The binder covers a surface made mostly of β-strands, with a hydrophobic middle and charged side chains around the rim. This surface belongs to the ATP synthase epsilon chain from Acidihalobacter. All structures and binding outcomes described here come from computation, and none has been measured.

The target sequence is: MDSTDPRRSVRLSIVTAQSELFRGEVDTVILPAQAGEICVLPGHTPLLARINPGEGRYRIGNEWTYLFLEGGFLEIQPHEVTVLADTAVRAEAIDAQAAAEAVKQAQKRESKAQLPYDQQLAQLELMRALAMLKVAEDMLRKHRR

The starting design is a 63-residue helical minibinder: SMSLFYRKLLKRAKRHVKSIKKAVEAGYEVAPEAIILLVKMAEKLPPEEKEKLLKEIIEALNQ

Folding the sequences together gives this model.
């Protein structure tokens, strides 16, 4: 039972309105749930939650795959995880220098904003840009090893 | 004719509506956060499907 236990993997599906980004068996998946980052291992208790903008990642063997996720929902079942995202972008598709520049521009707009509405928009843009930069940097750090 | 995204979304939302219905039938309170989550899921659906799901949510609560 220990060597052939099918409970050692999770079926993961990551879907947007435009495409299915991933479908397959993974050892674990880590997702930016609204209440905080959640690590999903086989046998996890059922859960339905919203997704915060942030990093998602999954592991097959010794290999991690990173994505930026924004919006939507996740559903966890003991051996199945479904991610229904508004936006899902593979780390390899993120231009790290463009993300870093977006952070600088959002910081500049935030510091110059005089109206509450404009300040809130700049803060949201900053949080999004920081999350994308983190995903790109985690990908690059993985490859250096 | 619905996309894969909408079919998966609707299936999961209906699964959780059934869970809420069972909890209400058993006399348990339902967390407001669970209702808010389902309403937000409904808002992602095409108008006809949104209306149907919202009616199901209301019916589950009005046991």
């Amino acid at each position: 039972m220990d060597s052939t236990d099918p409970r050692r993997s999770v079926r993961l599906s990551i879907v947007t309105a435009q495409s299915e980004l991933f479908r397959g068996e993974v050892d674990t998946v880590i997702l930016p749930a609204q209440a905080g980052e959640i690590c999903v291992l086989p046998g996890h208790t059922p859960l339905l939650a919203r997704i915060n903008p942030g990093e998602g990642r999954y592991r097959i063997g010794n290999e991690w795959t990173y994505l930026f996720l924004e919006g939507g929902f996740l559903e966890i079942q003991p051996h199945e995880v479904t991610v229904l995202a508004d936006t899902a972008v593979r780390a390899e598709a993120i231009d790290a220098q463009a993300a870093a520049e977006a952070v600088k521009q959002a910081q500049k707009r935030e510091s110059k904003a005089q109206l509450p509405y404009d300040q809130q928009l700049a803060q949201l843009e900053l949080m999004r840009a920081l999350a994308m930069l983190k995903v790109a940097e985690d990908m690059l750090r993985k490859h250096r090893r | 004719s619905m996309s894969l995204f909408y079919r998966k979304l609707l299936k999961r939302a209906k699964r959780h509506v059934k869970s809420i219905k069972k909890a209400v039938e058993a006399g348990y309170e339902v967390a407001p956060e669970a209702i808010i989550l389902l309403v937000k899921m409904a808002e992602k659906l095409p108008p006809e499907e949104k209306e149907k799901l919202l009616k199901e949510i209301i019916e589950a609560l009005n046991q």

From the binder's first helix, L4, F5, K8 and L9 lie across a patch that includes target V15 and L84, while R12 and R15 pair with target E75. From the second helix, L37, K40, M41 and K44 gather around target F73. Each variant below makes one or more replacements in the parent, meaning the best design so far.

What does I36->K do in the binder's second helix? Computed binding goes down sharply, and the parent stays. I36 has no lasting contact with the target, yet the lysine variant cannot be placed reliably. The contacts do not explain this result.

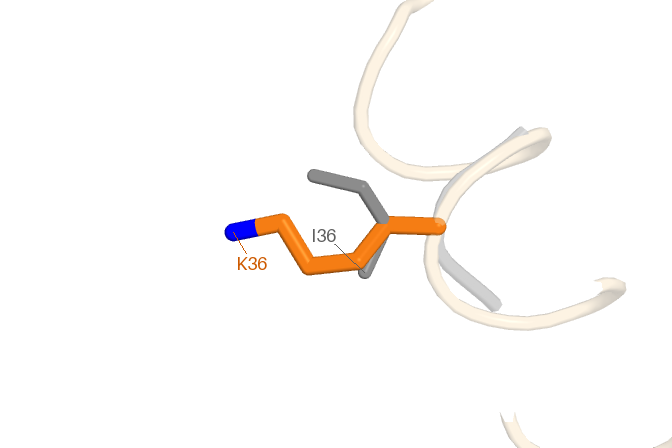
I36->K is laid onto the parent's pose, with the old side chain gray and the new one orange; target residues, blue in other close-ups, are too distant to appear. The close-ups each come from a single predicted structure, whose polar contacts are dashed; the text counts only contacts that most of the models share.

How does M41->Q fare in the same helix? It is predicted to bind far worse. The methionine rests against target L48 and F73, whereas glutamine leaves the binding arrangement uncertain. The side chains are similar in length, which suggests that a polar amide is a poor match for these hydrophobic neighbors.

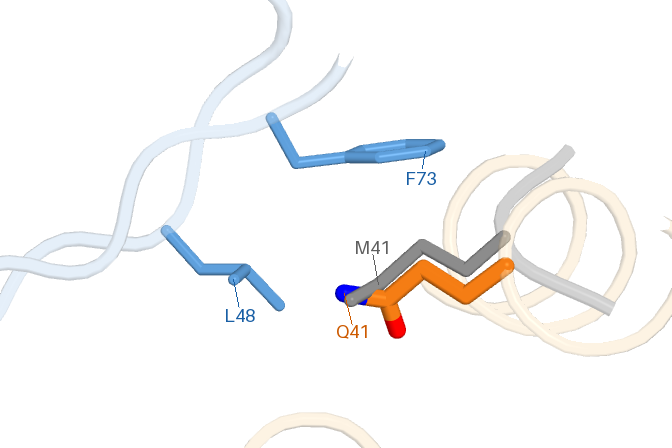
M41->Q is shown with target L48 and F73.

What happens with F5->W in the first helix? The variant badly underperforms in silico. F5 nestles among target V15, T16, A17 and L84, and with tryptophan no dependable complex emerges. The larger ring system may not fit the space that phenylalanine occupies.

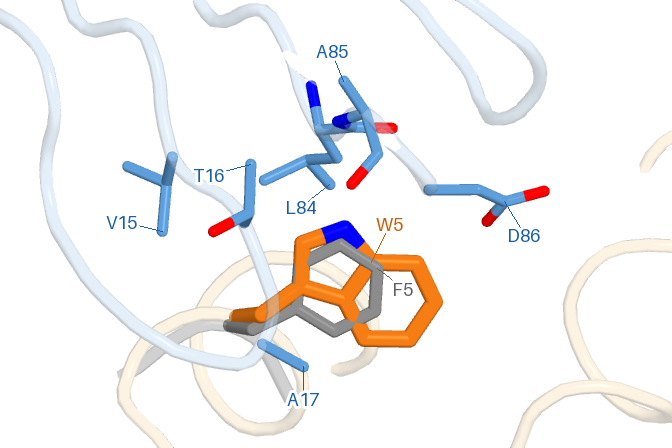
F5->W appears among target V15, T16, A17 and L84.

What about L4->M, one position earlier? This is computed to be strongly unfavorable. L4 touches target V15 and E20, but the methionine variant has no well-defined placement. A branched leucine may suit this spot better than a flexible, unbranched chain.

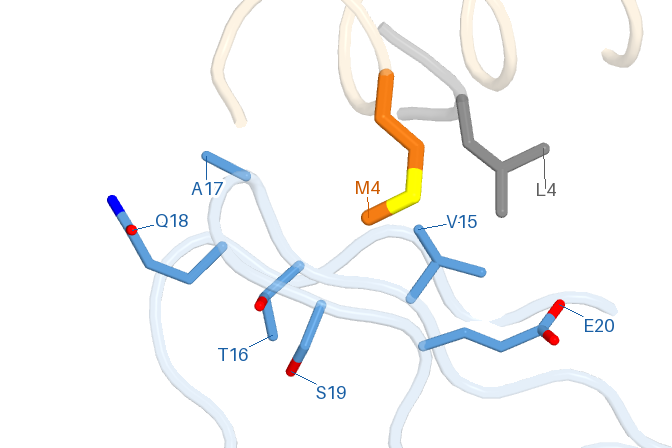
L4->M is drawn beside the target stretch from V15 to E20.

How does methionine do at the neighboring position, as F5->M? Computed binding falls steeply. The parent's ring meets target V15, T16, A17 and L84, while the variant's contacts cannot be assigned with confidence. Methionine is also hydrophobic, so side-chain shape probably matters here.

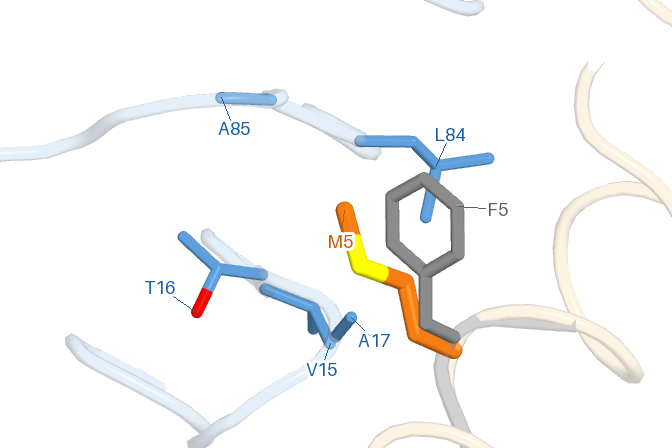
F5->M is laid onto the parent's pose near target V15, T16, A17 and L84.

What follows from reversing a charge in the second helix with K40->D? The variant is predicted to bind better and becomes the parent. K40 lies against target F73 and R50, bringing like charges close together. Aspartate still touches F73 and forms a salt bridge with R50, so the gain likely comes from turning repulsion into attraction.

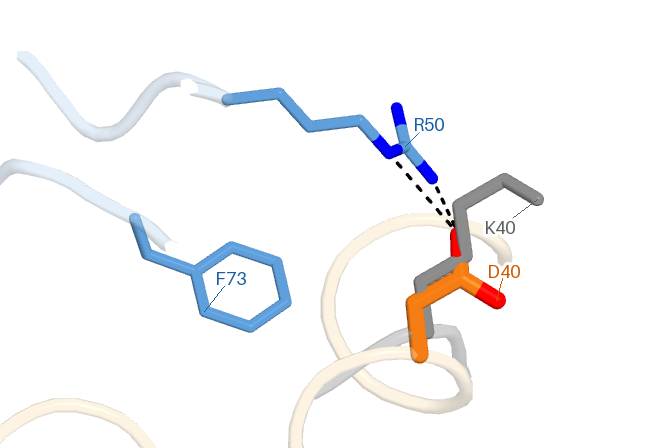
K40->D is shown with target R50 and F73.

What is the effect of L4->A + F5->K in the first helix? The pair is predicted to be severely damaging. The original residues cover target V15, T16, A17, E20 and L84, and without them the binder finds no convincing position. Alanine offers less hydrophobic surface and lysine brings charge to a largely nonpolar patch, but their effects cannot be separated.

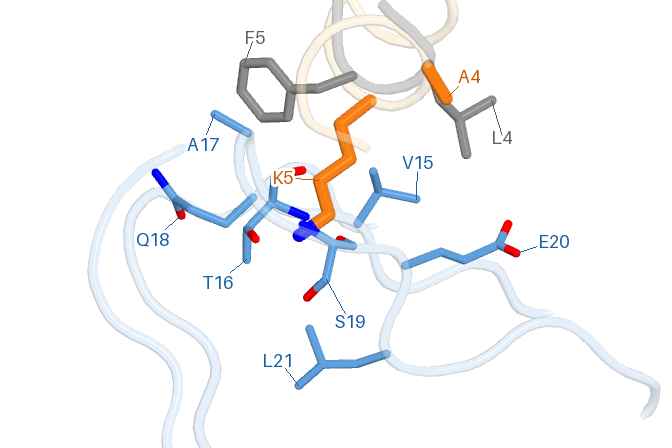
L4->A + F5->K is laid onto the parent's pose beside target V15 through L21.

How does R12->I, also in the first helix, compare with the parent? It outperforms the parent in silico and is carried forward. Arginine makes salt bridges with target E75 and E80 and a hydrogen bond to target T82. Isoleucine gives these up but still leans on E75 and T82. Exposed salt bridges compete with water and restrain long side chains, so a compact nonpolar contact may be worth more here.

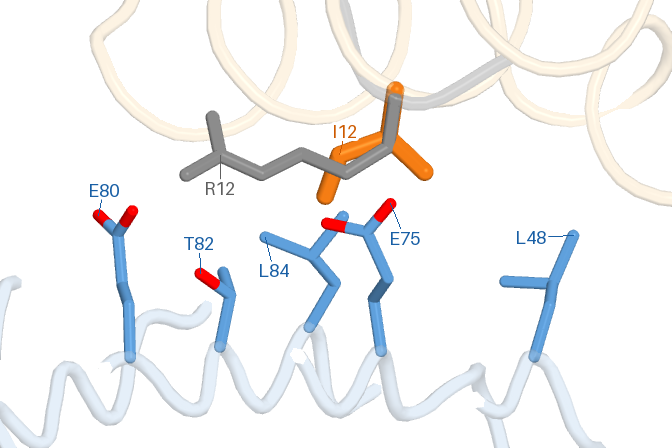
R12->I appears with target L48, E75, E80, T82 and L84.

What does removing a side chain with M41->G do? Computed binding goes down. Methionine reaches from the second helix to target L48 and F73, whereas glycine only grazes F73, and binder L9 also loses its contact with that ring. The replacement probably leaves a gap in the interface, and glycine may loosen the helix too.

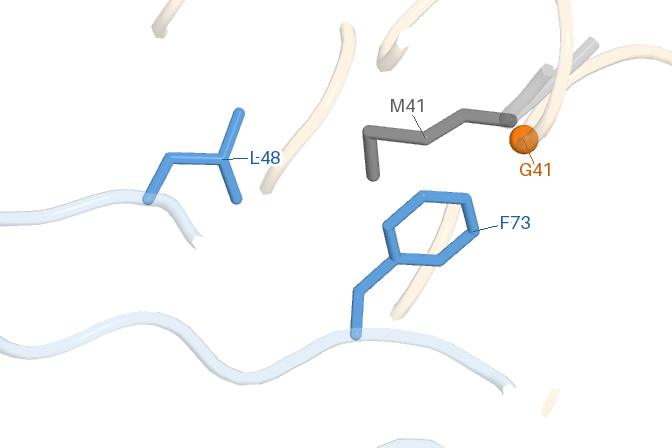
M41->G is drawn next to target L48 and F73.

What comes of changing both interface helices with I12->E + M41->L? The variant is predicted to bind much worse. In the parent, I12 meets target E75 and T82, and M41 meets target L48 and F73; the variant yields no trustworthy arrangement. Glutamate could repel E75, and leucine could lack methionine's reach, but neither is tested alone.

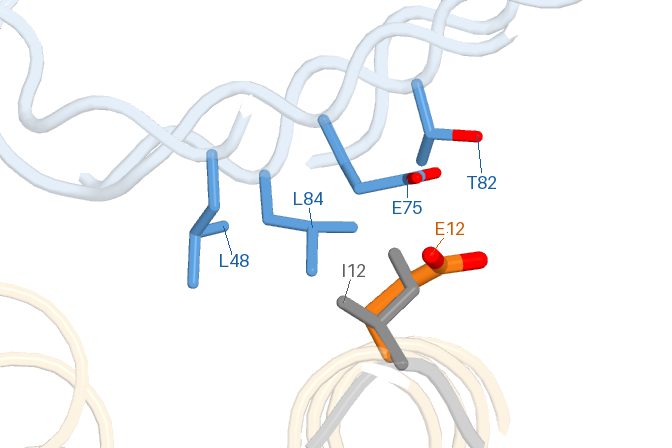
I12->E is shown with target L48, E75, T82 and L84.

How do the aromatic replacements L4->F + D40->Y fare? Together they are computed to be highly unfavorable. Binder position 4 keeps target V15 but trades E20 for R23, and binder K8 shifts from target V15 to T82. Y40 lies against target R50 and G72 and hydrogen bonds to the G72 backbone, giving up aspartate's salt bridge and its contact with target F73. Losing the charge pair plausibly hurts, though either replacement could be responsible.

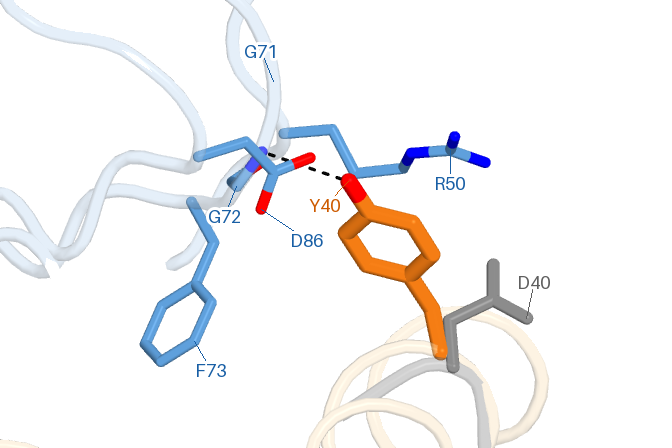
D40->Y appears with target R50, G71, G72, F73 and D86.

What does the charge reversal K18->E do in the first helix? Computed binding is about the same, and the parent is kept. Neither side chain engages the target steadily, which probably explains why the charge matters little.

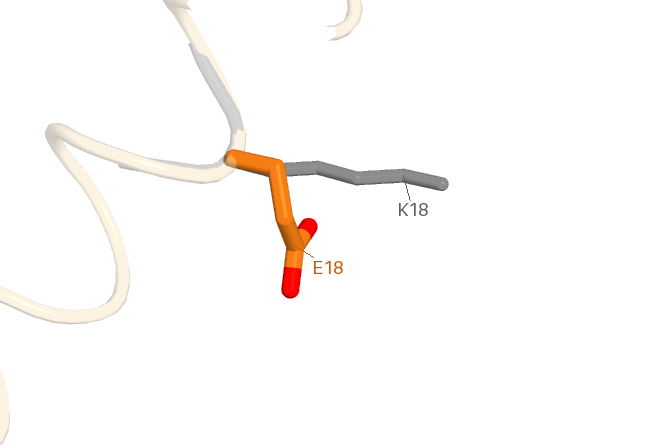
K18->E is shown with no target residue near enough to draw.

What happens with L9->W in that helix? The variant underperforms by a wide margin in silico. Like leucine, tryptophan contacts target F73 and L84, but binder D40 loses touch with F73 and binder I12 picks up L84. These shifts suggest that the bulky ring disturbs the fit of the surrounding interface.

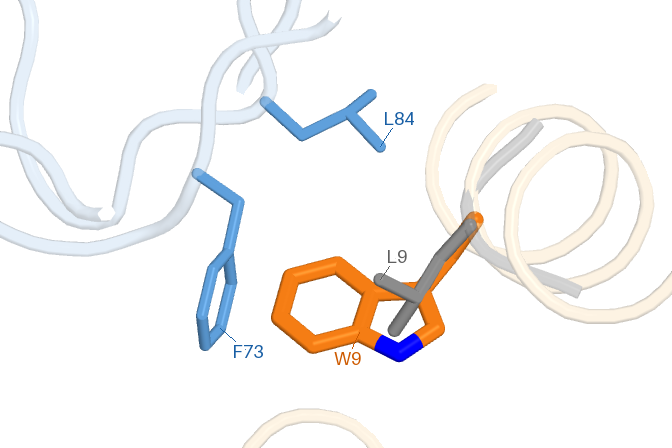
L9->W is drawn with target F73 and L84.

How does F5->L turn out? It is predicted to bind worse. Leucine reaches the same target residues as phenylalanine, namely V15, T16, A17 and L84, so the contacts alone do not account for the drop. A flat ring may cover this patch more fully.

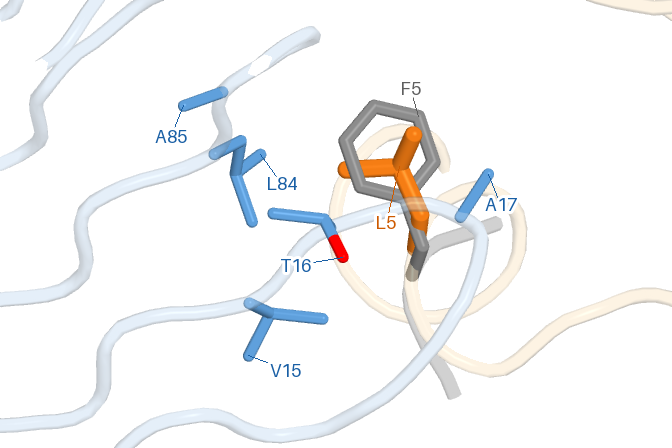
F5->L appears among target V15, T16, A17 and L84.

What does I36->K + L38->V do in the second helix? The combination is predicted to be advantageous and becomes the parent. Beforehand, I36 only brushes target R50 and L38 only brushes target L48; neither new residue keeps a steady contact, so the interface offers no clear explanation. I36->K alone is predicted to be very damaging in the starting design, but the parent has since changed at positions 12 and 40, so the gain cannot be credited to valine alone.

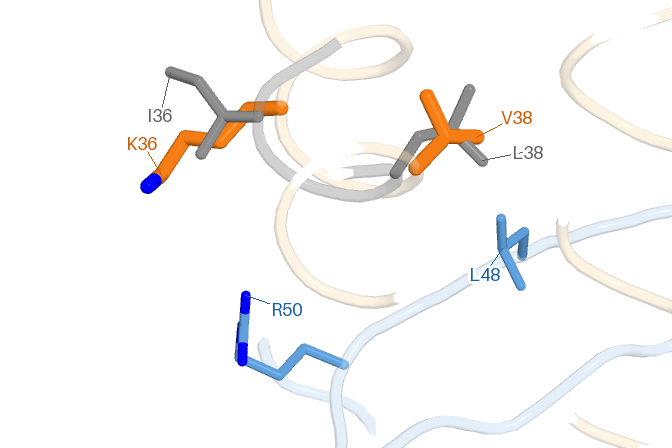
I36->K + L38->V is shown with target L48 and R50.

What about K52->E in the third helix? It is predicted to be tolerated, with essentially no change, and is not carried forward. Lysine and glutamate both lack a persistent partner on the target, consistent with a position outside the interface.

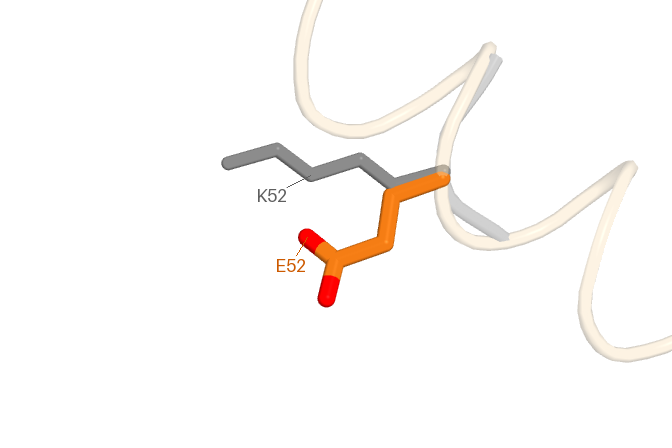
K52->E appears with no target residue within drawing distance.

How does the binder respond to M41->N? Computed binding drops a long way. Asparagine keeps methionine's contact with target F73 but not with L48. Elsewhere, binder I12 gains target L84 and binder H16 settles against target E75, evidently without compensating. As with glutamine, an amide seems ill suited to this hydrophobic site.

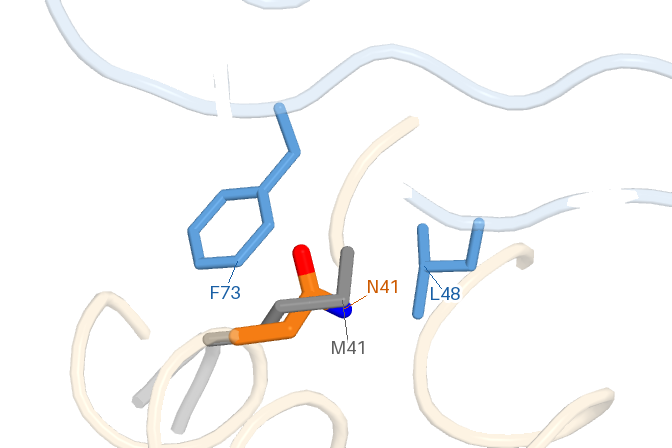
M41->N is drawn beside target L48 and F73.

What is the effect of V17->T in the first helix? The variant performs about as well as the parent in silico, and the parent stays. Neither residue holds a contact with the target, and threonine's similar branched shape probably makes it an easy substitute.

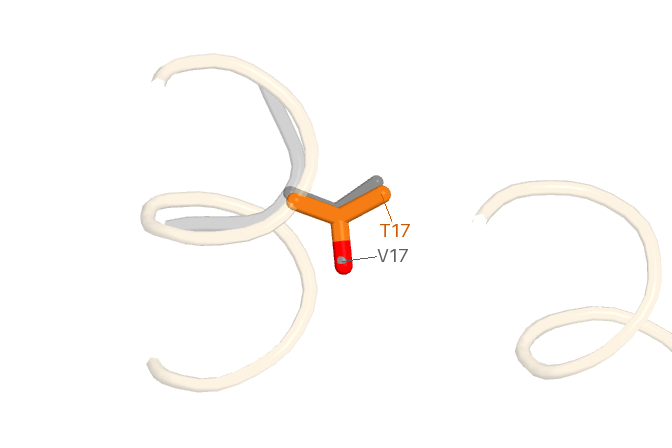
V17->T is shown without target residues, as none lies close enough.

The best design overall carries R12->I + I36->K + L38->V + K40->D. It is predicted to bind far better than the starting design, and its interface is modelled with confidence.

Its sequence is: SMSLFYRKLLKIAKRHVKSIKKAVEAGYEVAPEAIKLVVDMAEKLPPEEKEKLLKEIIEALNQ

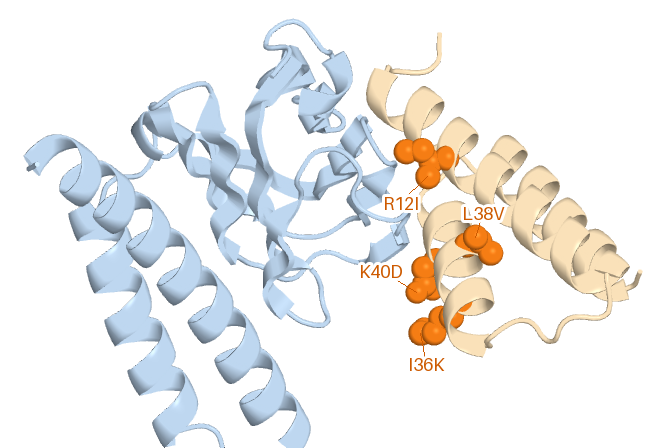
The whole final complex has the target in pale blue, the binder in pale orange and the side chains that differ from the start as orange spheres.

For this target, the predictions favor closely fitted hydrophobic side chains over the strands. On the binder's first helix, that means leucine at 4 against target V15 and E20, phenylalanine at 5 against target V15 through A17 and L84, and leucine at 9 against target F73 and L84. On the second, it means methionine at 41 spanning target L48 and F73, alongside binder L37, which is never varied.

At the rim, the predictions favor aspartate at binder position 40 opposite target R50, and isoleucine over arginine at 12 beside target E75 and T82. Binder R15 and H16 make polar contacts with target E75, and binder K44 pairs with target D86, though their contributions are untested. The lysine at binder position 36 and valine at 38 are supported only as a pair.

The computed results argue against a positive charge facing target R50, tryptophan at binder positions 5 or 9, methionine at 4, a nonaromatic substitute at 5, and an amide or glycine at 41. The replacements tried at binder positions 17, 18 and 52, which make no steady contact with the target, leave predicted binding about where it is.